The surface that the nanobody covered on its target, an NFACT RNA-binding domain-containing protein from a viral metagenome, was made of β-strands and neighbouring loops, with aromatic and aliphatic side chains lying among polar ones. The structures and binding outcomes described here were all estimated by computation, and none was measured.

The target sequence was: MKIEKKHIPSLKQDIDFNIGQNAQDNFDIIDISQPTDIWFHLQGTSSCHVIAIIPENMKLDKKQKKQIITQGALICKQNSKAKSQQNVNIIYSEIQNIEKTTIPGQVIVHQQKTICI

The starting nanobody sequence was: QVQLVESGGGLVQTGDSLRLSCAASGRTSGLNVMGWFRQAPGKERELVAAIRLISGTTYYADFAKGRFTISRDNAKNMLYLRMSSLKPEDTAVYYCAAANIYGEGVDASAFRYWGQGTQVTVSS

The two are predicted to dock like this:
């Protein structure tokens, strides 16, 4: 896996983002994540998985969460074939809404939200 | 919720062609894969074909390759299965199914939404 650290201004600290490098690695980063960590993927096409690691017991306000989600979506886009496109839809969801299948790197998403970047 | 309604089944003869349709309604915005499954009497339900709705990437069971074609019309929320060169062993109830699956490939166990099925009977 690859790790990108991003400073979140409204939180005044850095958040780590784990980036899967292949199908098995996409599963491995899910396995080490907490239920409230935030998972990211391109909508409707192949991409790496990105997971924002939310420090345990951290309460996030609306602005802090939006900044984290924006950074995770940008990382997901930048690591994809869509990195130079405009208006790319990125889905995100808490890990607790993600279920692995028997095919490496494949997941069922039970609930999701979308951000366009 | 999501509702899936199949149509187009019936009784046909060996060598005939048939087109199945599936209308999807309800909360379809979260769905990104649709497919056709079949279940013959006394057998387990099996994948026939699946399609990723945005990319159009298709997946076929070995028995379907060269004879069956899956397609979709996203504007109408319709899924189709064109079956040609039908054989008696294609006799089954055919089910439309849908899922929200990310990652390459298709796991049949990942499909969460199912239609009630349409009977296809192929006589000698």
């Amino acid at each position: 896996m690859k790790i990108e650290k991003k400073h979140i201004p409204s939180l005044k600290q850095d958040i780590d983002f784990n980036i899967g490098q292949n199908a098995q690695d996409n599963f491995d980063i899910i396995d080490i994540s907490q239920p409230t960590d935030i998972w990211f993927h391109l909508q409707g096409t192949s991409s790496c998985h990105v997971i924002a690691i939310i420090p345990e017991n951290m309460k996030l306000d609306k602005k802090q969460k939006k900044q984290i989600i924006t950074q995770g979506a940008l990382i997901c886009k930048q690591n994809s074939k869509a990195k130079s496109q405009q208006n790319v839809n990125i889905i995100y969801s808490e890990i607790q809404n993600i279920e692995k299948t028997t095919i490496p790197g494949q997941v069922i998403v039970h609930q999701q939200k979308t951000i366009c970047i | 919720q999501v509702q899936l309604v199949e149509s187009g089944g019936g009784l046909v003869q060996t060598g005939d062609s048939l087109r199945l349709s599936c209308a999807a309604s309800g909360r379809t915005s979260g769905l990104n894969v649709m497919g056709w499954f079949r279940q013959a009497p006394g057998k387990e339900r099996e994948l026939v074909a699946a399609i990723r709705l945005i990319s159009g990437t298709t997946y076929y069971a070995d028995f379907a390759k060269g004879r069956f074609t899956i397609s979709r019309d996203n504007a109408k929320n319709m899924l189709y299965l064109r079956m040609s060169s039908l054989k008696p062993e294609d006799t089954a109830v055919y089910y439309c199914a849908a899922a929200n699956i990310y990652g390459e490939g298709v796991d049949a166990s990942a499909f969460r939404y199912w239609g009630q099925g349409t009977q296809v009977t192929v006589s000698s």

Residues are numbered sequentially along each chain, without an antibody numbering scheme. The starting binder met the target mainly through CDR3, with a smaller contribution from CDR2. All mutations were in the binder, and each design was built on and compared with the current lead, initially the starting sequence.

The first design carried D107M in CDR3. The aspartate had rested against target T101 and I103 and hydrogen-bonded to T102, while its backbone bonded to target Q106. The mutation made essentially no difference to predicted binding and was not kept. Methionine retained only the packing on target I103, and the salt bridge from binder R112 to target E99 also disappeared. These polar contacts may have been individually dispensable, or better nonpolar packing may have offset their loss.

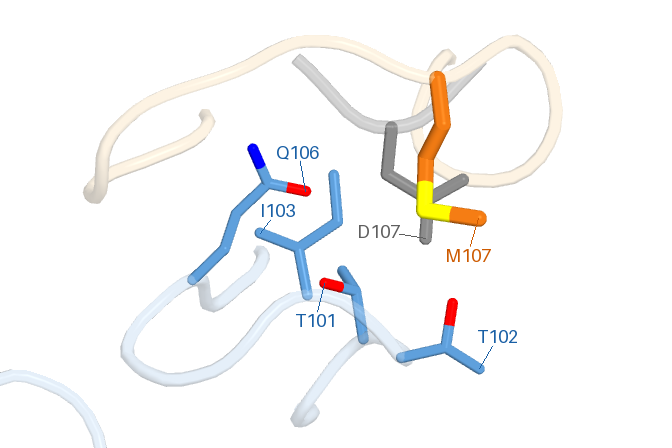
D107M is shown beside target T101, T102, I103 and Q106, with the old side chain in gray, the new one in orange and target residues in blue. Each close-up shows one of several predicted models, with close polar atoms joined by dashes; a bond that most other predictions lack is treated as absent in the text.

I101R and A110M were introduced together in CDR3, where the isoleucine had lain against target Q106 and the alanine against target I108. The predicted effect was negative. No reliable binding pose emerged, so new contacts could not be assigned. Either burying a charge or crowding the alanine's site could have been responsible.

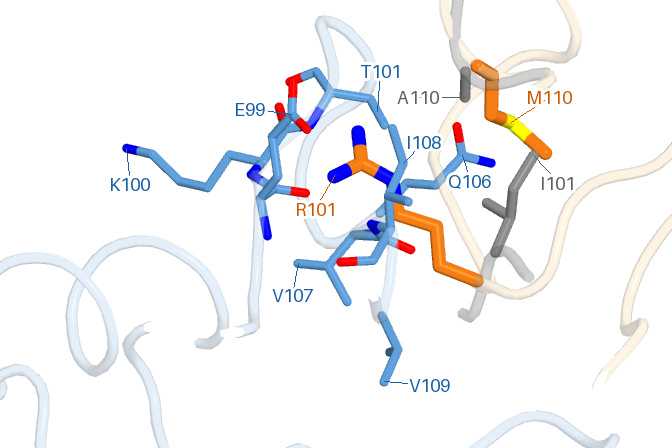
I101R and A110M are overlaid on the earlier pose, near target E99, T101, Q106 and I108.

Another design paired R52Q in CDR2 with G105K in CDR3. The arginine had only grazed target Q106, whereas the glycine's backbone had hydrogen-bonded to it. This variant was predicted to bind more weakly, and its position on the target was uncertain. Glycine permits backbone angles that lysine disfavors, so the loop may have been distorted, although a cost from removing the arginine could not be excluded.

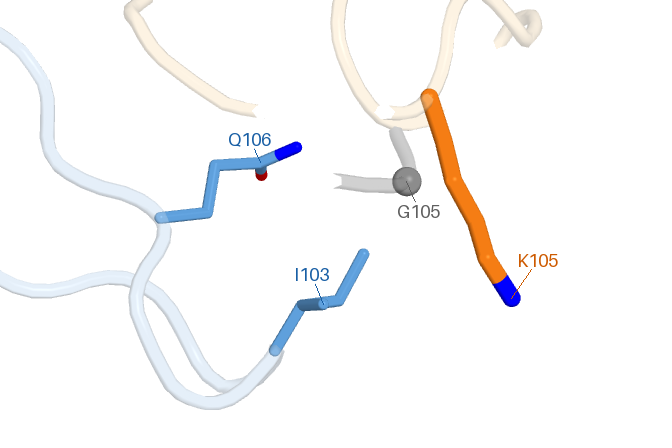
G105K is shown with target I103 and Q106.

A110L, made alone, enlarged the CDR3 methyl group that had sat against target I108. The result was a predicted loss, with no dependable model of the complex. Leucine is chemically suited to an isoleucine partner, so the likelier problem was space. A tight site would also fit the earlier result with methionine.

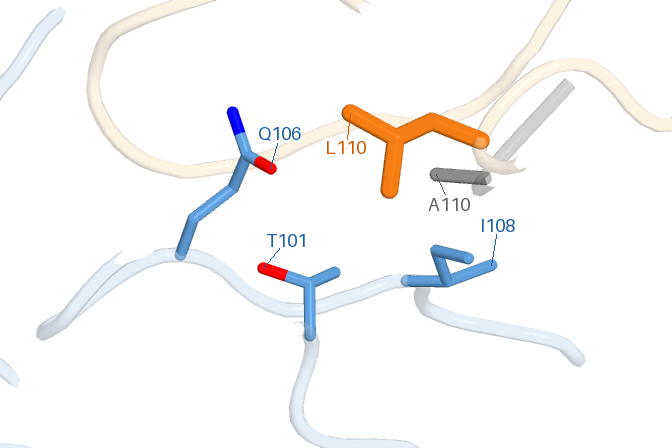
A110L is shown with target T101, Q106 and I108.

Y102N replaced a CDR3 tyrosine that had packed among target W39, H41, I91 and V109 and made a backbone-to-backbone hydrogen bond with V107. Weaker binding was predicted, and the binder could not be placed with confidence. A short polar amide probably could not cover this largely hydrophobic patch as the ring had.

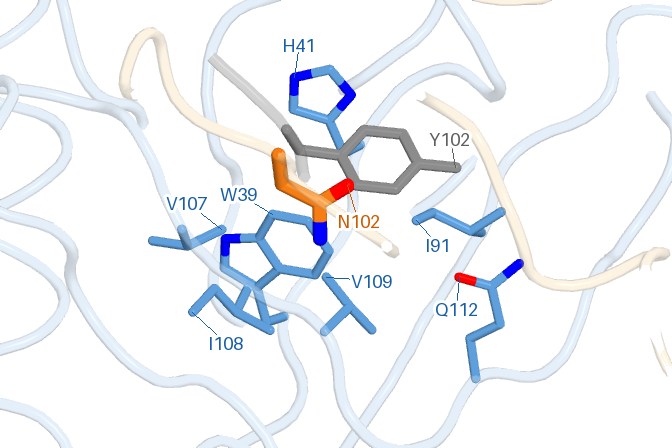
Y102N is overlaid on the earlier pose, among target W39, H41, I91, V107 and V109.

G30Y in CDR1 was combined with N100H in CDR3. The glycine had been in marginal contact with target Q112. The asparagine had hydrogen-bonded to that glutamine and to the backbone of target V109, with which its own backbone also paired. Together the mutations gave a predicted loss and left the pose unresolved. Histidine may have failed to reproduce the amide's bonding geometry, or tyrosine may have been too bulky for the glycine's site.

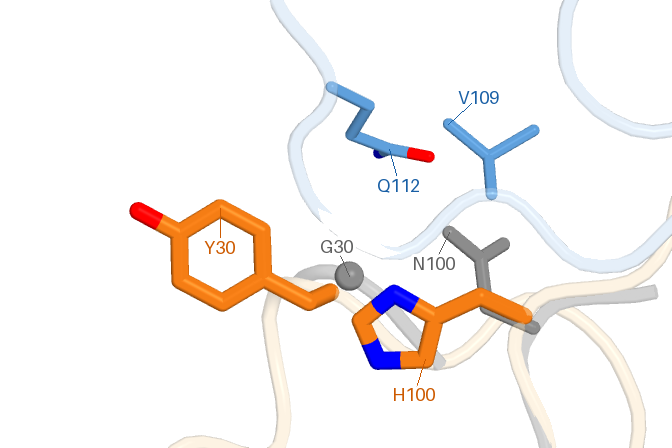
N100H and G30Y are shown with target V109 and Q112.

Y102W placed a larger aromatic group where the tyrosine had met target W39, H41, I91 and V109. This design was predicted to bind more weakly, and no trustworthy arrangement of the chains was found. Taken with Y102N, it suggested that the patch required a particular size and shape, and that aromatic character alone was insufficient.

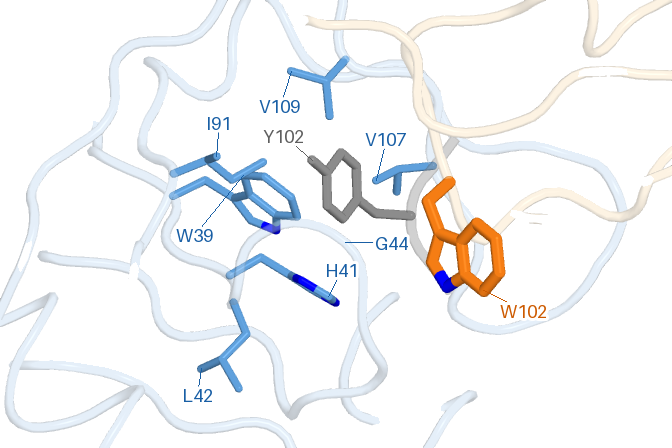
Y102W is overlaid on the earlier pose, near target W39, H41, L42, I91 and V109.

V106I lengthened a CDR3 side chain that had only brushed target I103 and Q106. The outcome was a predicted gain, and this design became the current lead. Isoleucine touched the same residues just as lightly, so the contacts did not explain the improvement. The extra carbon may have helped the loop pack against the rest of the nanobody.

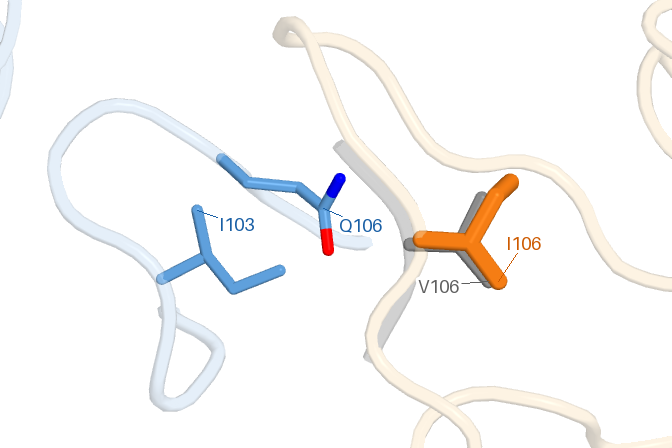
V106I is shown with target I103 and Q106.

Y102L and G103F altered adjacent CDR3 positions. In the current lead, the tyrosine occupied its usual patch and also reached target Q43, while the glycine's backbone bonded to target Q106. A large predicted loss followed, with no credible pose. Removing the tyrosine ring and adding bulk at the glycine could each have disrupted the fit.

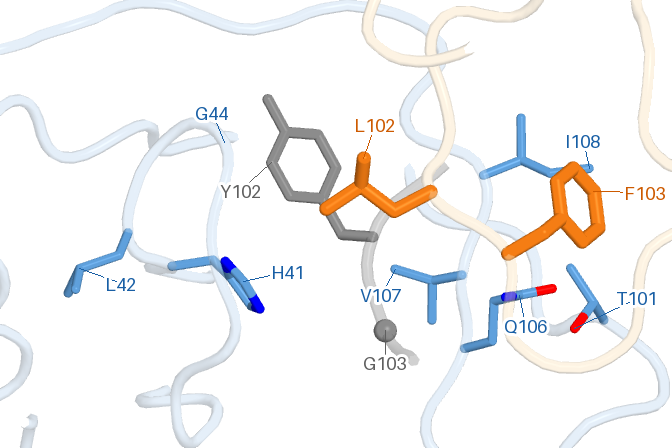
Y102L and G103F are overlaid on the earlier pose, near target H41, L42, Q106 and V107.

N100F and Y102T changed the CDR3 asparagine that had bonded to target V109 and Q112 and the tyrosine that had packed around target W39 and H41. The predicted effect was strongly negative, and the binding geometry was undetermined. Phenylalanine cannot make the amide's hydrogen bonds, and threonine covers much less surface than tyrosine, so both mutations plausibly contributed.

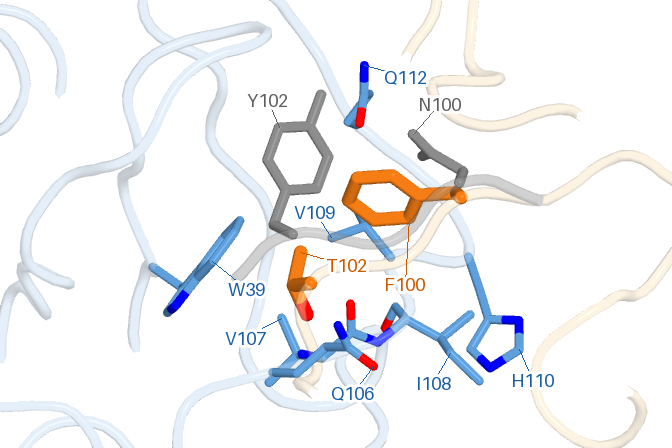
Y102T and N100F are overlaid on the earlier pose, near target W39, V107, V109 and Q112.

I54Y in CDR2 was tested with I106R in CDR3. Binder I54 had packed against the target loop at Q43 and G44, and binder I106 had skimmed target I103 and Q106. The pair was predicted to bind much more weakly and yielded no reliable complex. Both sites had held compact aliphatic groups, and either a bulky ring or a charge may have fitted poorly.

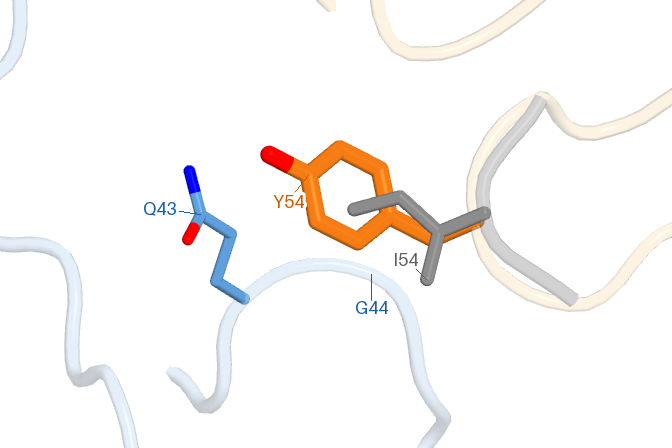
I54Y is overlaid on the earlier pose, beside target Q43 and G44.

N100D and Y102F were conservative CDR3 mutations at the residues facing target V109 and Q112 and the W39 patch, respectively. They produced a large predicted loss, and the pose was again uncertain. Aspartate keeps asparagine's shape but adds a charge and cannot donate a side-chain hydrogen bond to a backbone carbonyl. Phenylalanine keeps the ring but lacks the hydroxyl. Either difference could have mattered.

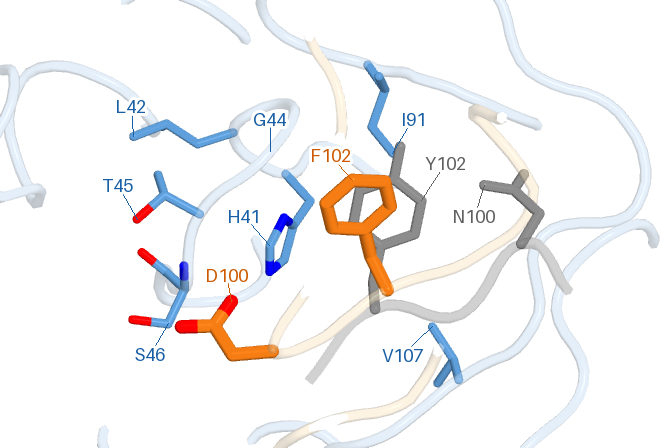
Y102F and N100D are shown with target H41, L42, S46, I91 and V107.

A99V and S109L changed CDR3 residues that had made no consistent contact with the target. This design was predicted to bind much more tightly and became the current lead. Binder V99 now packed on target I108, as did binder R112, and binder A110 gained contact with target T101. Binder L109 still had no steady partner on the target. Packing between binder I54 and target G44 was lost, along with the backbone bond from binder D107 to target Q106. Fuller burial of target I108 was a plausible source of the gain, but leucine may also have supported the loop, and neither mutation was tested alone.

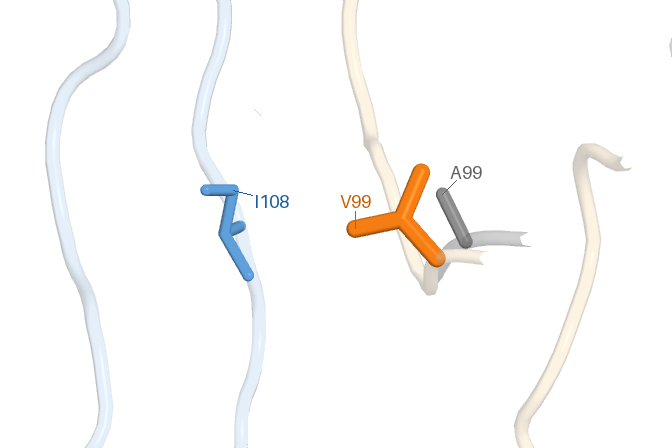
A99V is shown with target I108.

E104Q and R112S each removed a charge from CDR3. The glutamate's backbone had bonded to target Q106, while the arginine had formed a salt bridge with target E99 and lain against I108. The predicted effect was strongly negative. Glutamine kept the backbone bond and added a hydrogen bond to target S46, but serine lost the salt bridge and scarcely reached target I108. Binder Y102 gained packing on target Q43 but lost a hydrogen bond to Q112 that it had made in the lead. Binder G103 no longer bonded to target Q106, and binder A110 left target T101. Since the salt bridge had vanished in D107M without a predicted penalty, the loss of arginine's packing and the wider loosening seemed likelier causes, although E104Q could not be cleared.

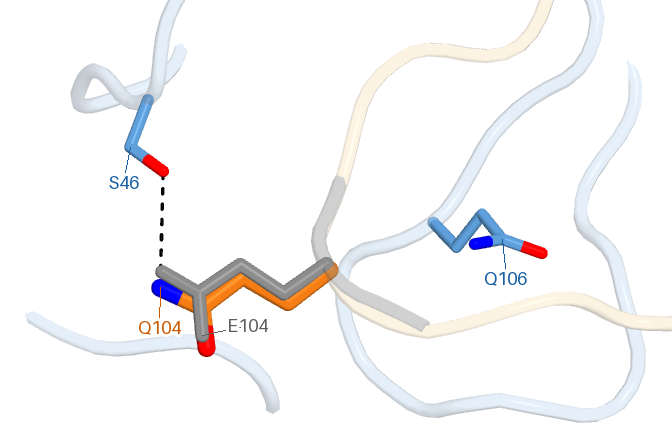
E104Q is shown with target S46 and Q106.

L31I in CDR1 and I54L in CDR2 exchanged residues for their isomers. The leucine had lacked a stable target contact, and the isoleucine had by then only grazed target G44. A predicted gain made this design the current lead. Binder I31 remained without a steady contact, and binder L54 lightly touched target Q43 and G44. So small a change in contacts did not account for the result, which may have reflected subtle reshaping of either loop.

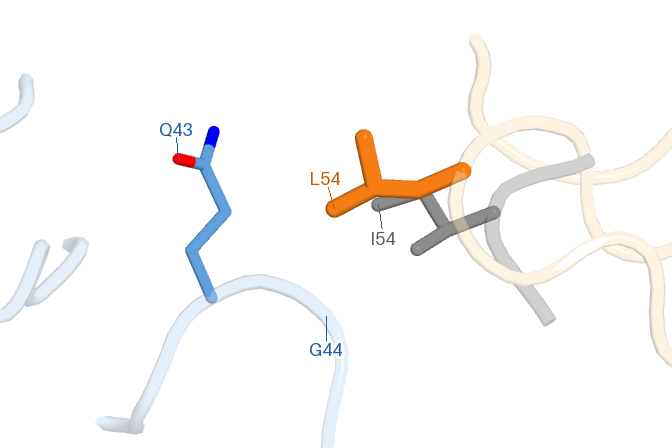
I54L is shown with target Q43 and G44.

I101Y was paired with G103S in CDR3. The isoleucine had packed on target Q106 and I108, and the glycine's backbone had bonded to target Q106. Much weaker binding was predicted, with no well-supported pose. As with the earlier mutations at these positions, a larger residue may have crowded the target strand at binder position 101, or any side chain at position 103 may have strained the loop.

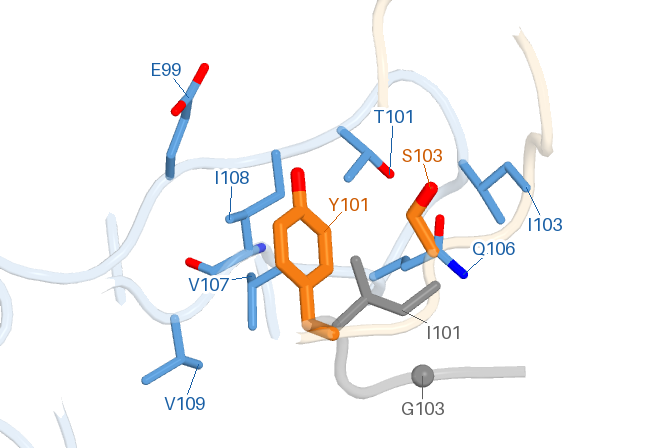
I101Y and G103S are overlaid on the earlier pose, near target T101, I103, Q106 and I108.

R52W in CDR2 accompanied Y102S in CDR3. The arginine had barely reached target Q106, while the tyrosine had packed on target W39, H41, I91 and V109 and hydrogen-bonded to V107 and Q112. The outcome was a large predicted loss, and the binder could not be reliably positioned. Serine probably left the hydrophobic patch uncovered, although the bulky tryptophan may have added to the cost.

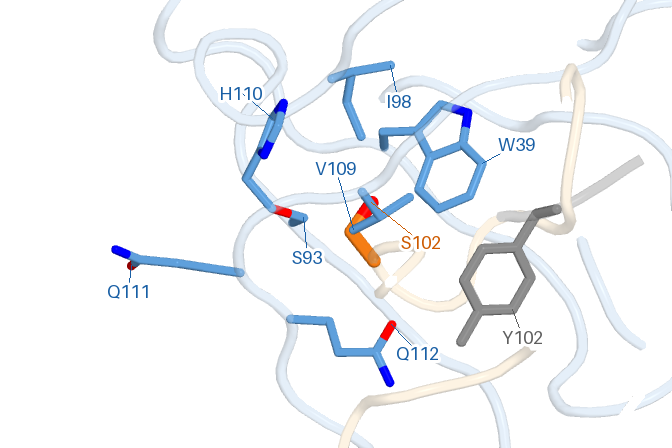
Y102S is overlaid on the earlier pose, near target W39, V109 and Q112.

The best design overall carried V106I, A99V, S109L, L31I and I54L. It was predicted to bind much more tightly than the starting nanobody, through a confidently modelled interface.

Its sequence was: QVQLVESGGGLVQTGDSLRLSCAASGRTSGINVMGWFRQAPGKERELVAAIRLLSGTTYYADFAKGRFTISRDNAKNMLYLRMSSLKPEDTAVYYCAAVNIYGEGIDALAFRYWGQGTQVTVSS

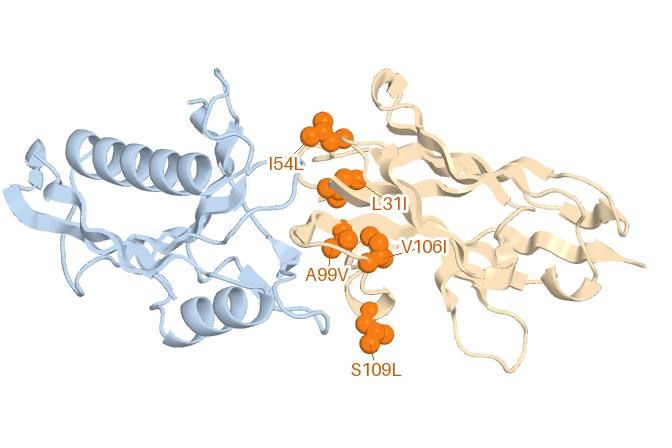
The whole final complex is shown with the target in pale blue, the binder in pale orange and the side chains that differ from the start as orange spheres.

The predictions favored a CDR3 that paired its backbone with the target strand at V107 and V109 and bonded to target Q106 through binder G103, E104 and G105. They favored tyrosine at binder position 102 to cover target W39, H41, I91 and V109, and asparagine at position 100 to bond with target V109 and Q112. Around target I108, the preferred arrangement was close nonpolar packing from binder V99, I101 and a small A110, together with the long side chain of R112, which also reached target E99. Binder D107 contacted the target loop from T101 to I103, but methionine was tolerated there.

Every design that replaced binder Y102 or enlarged A110 was predicted to lose binding, including those with a single mutation. Replacing binder N100, I101, R112 or the CDR3 glycines also appeared unfavorable, although that evidence came only from paired mutations. What the predictions favored was keeping this core intact and making modest aliphatic changes around it, at binder positions 31, 54, 99, 106 and 109.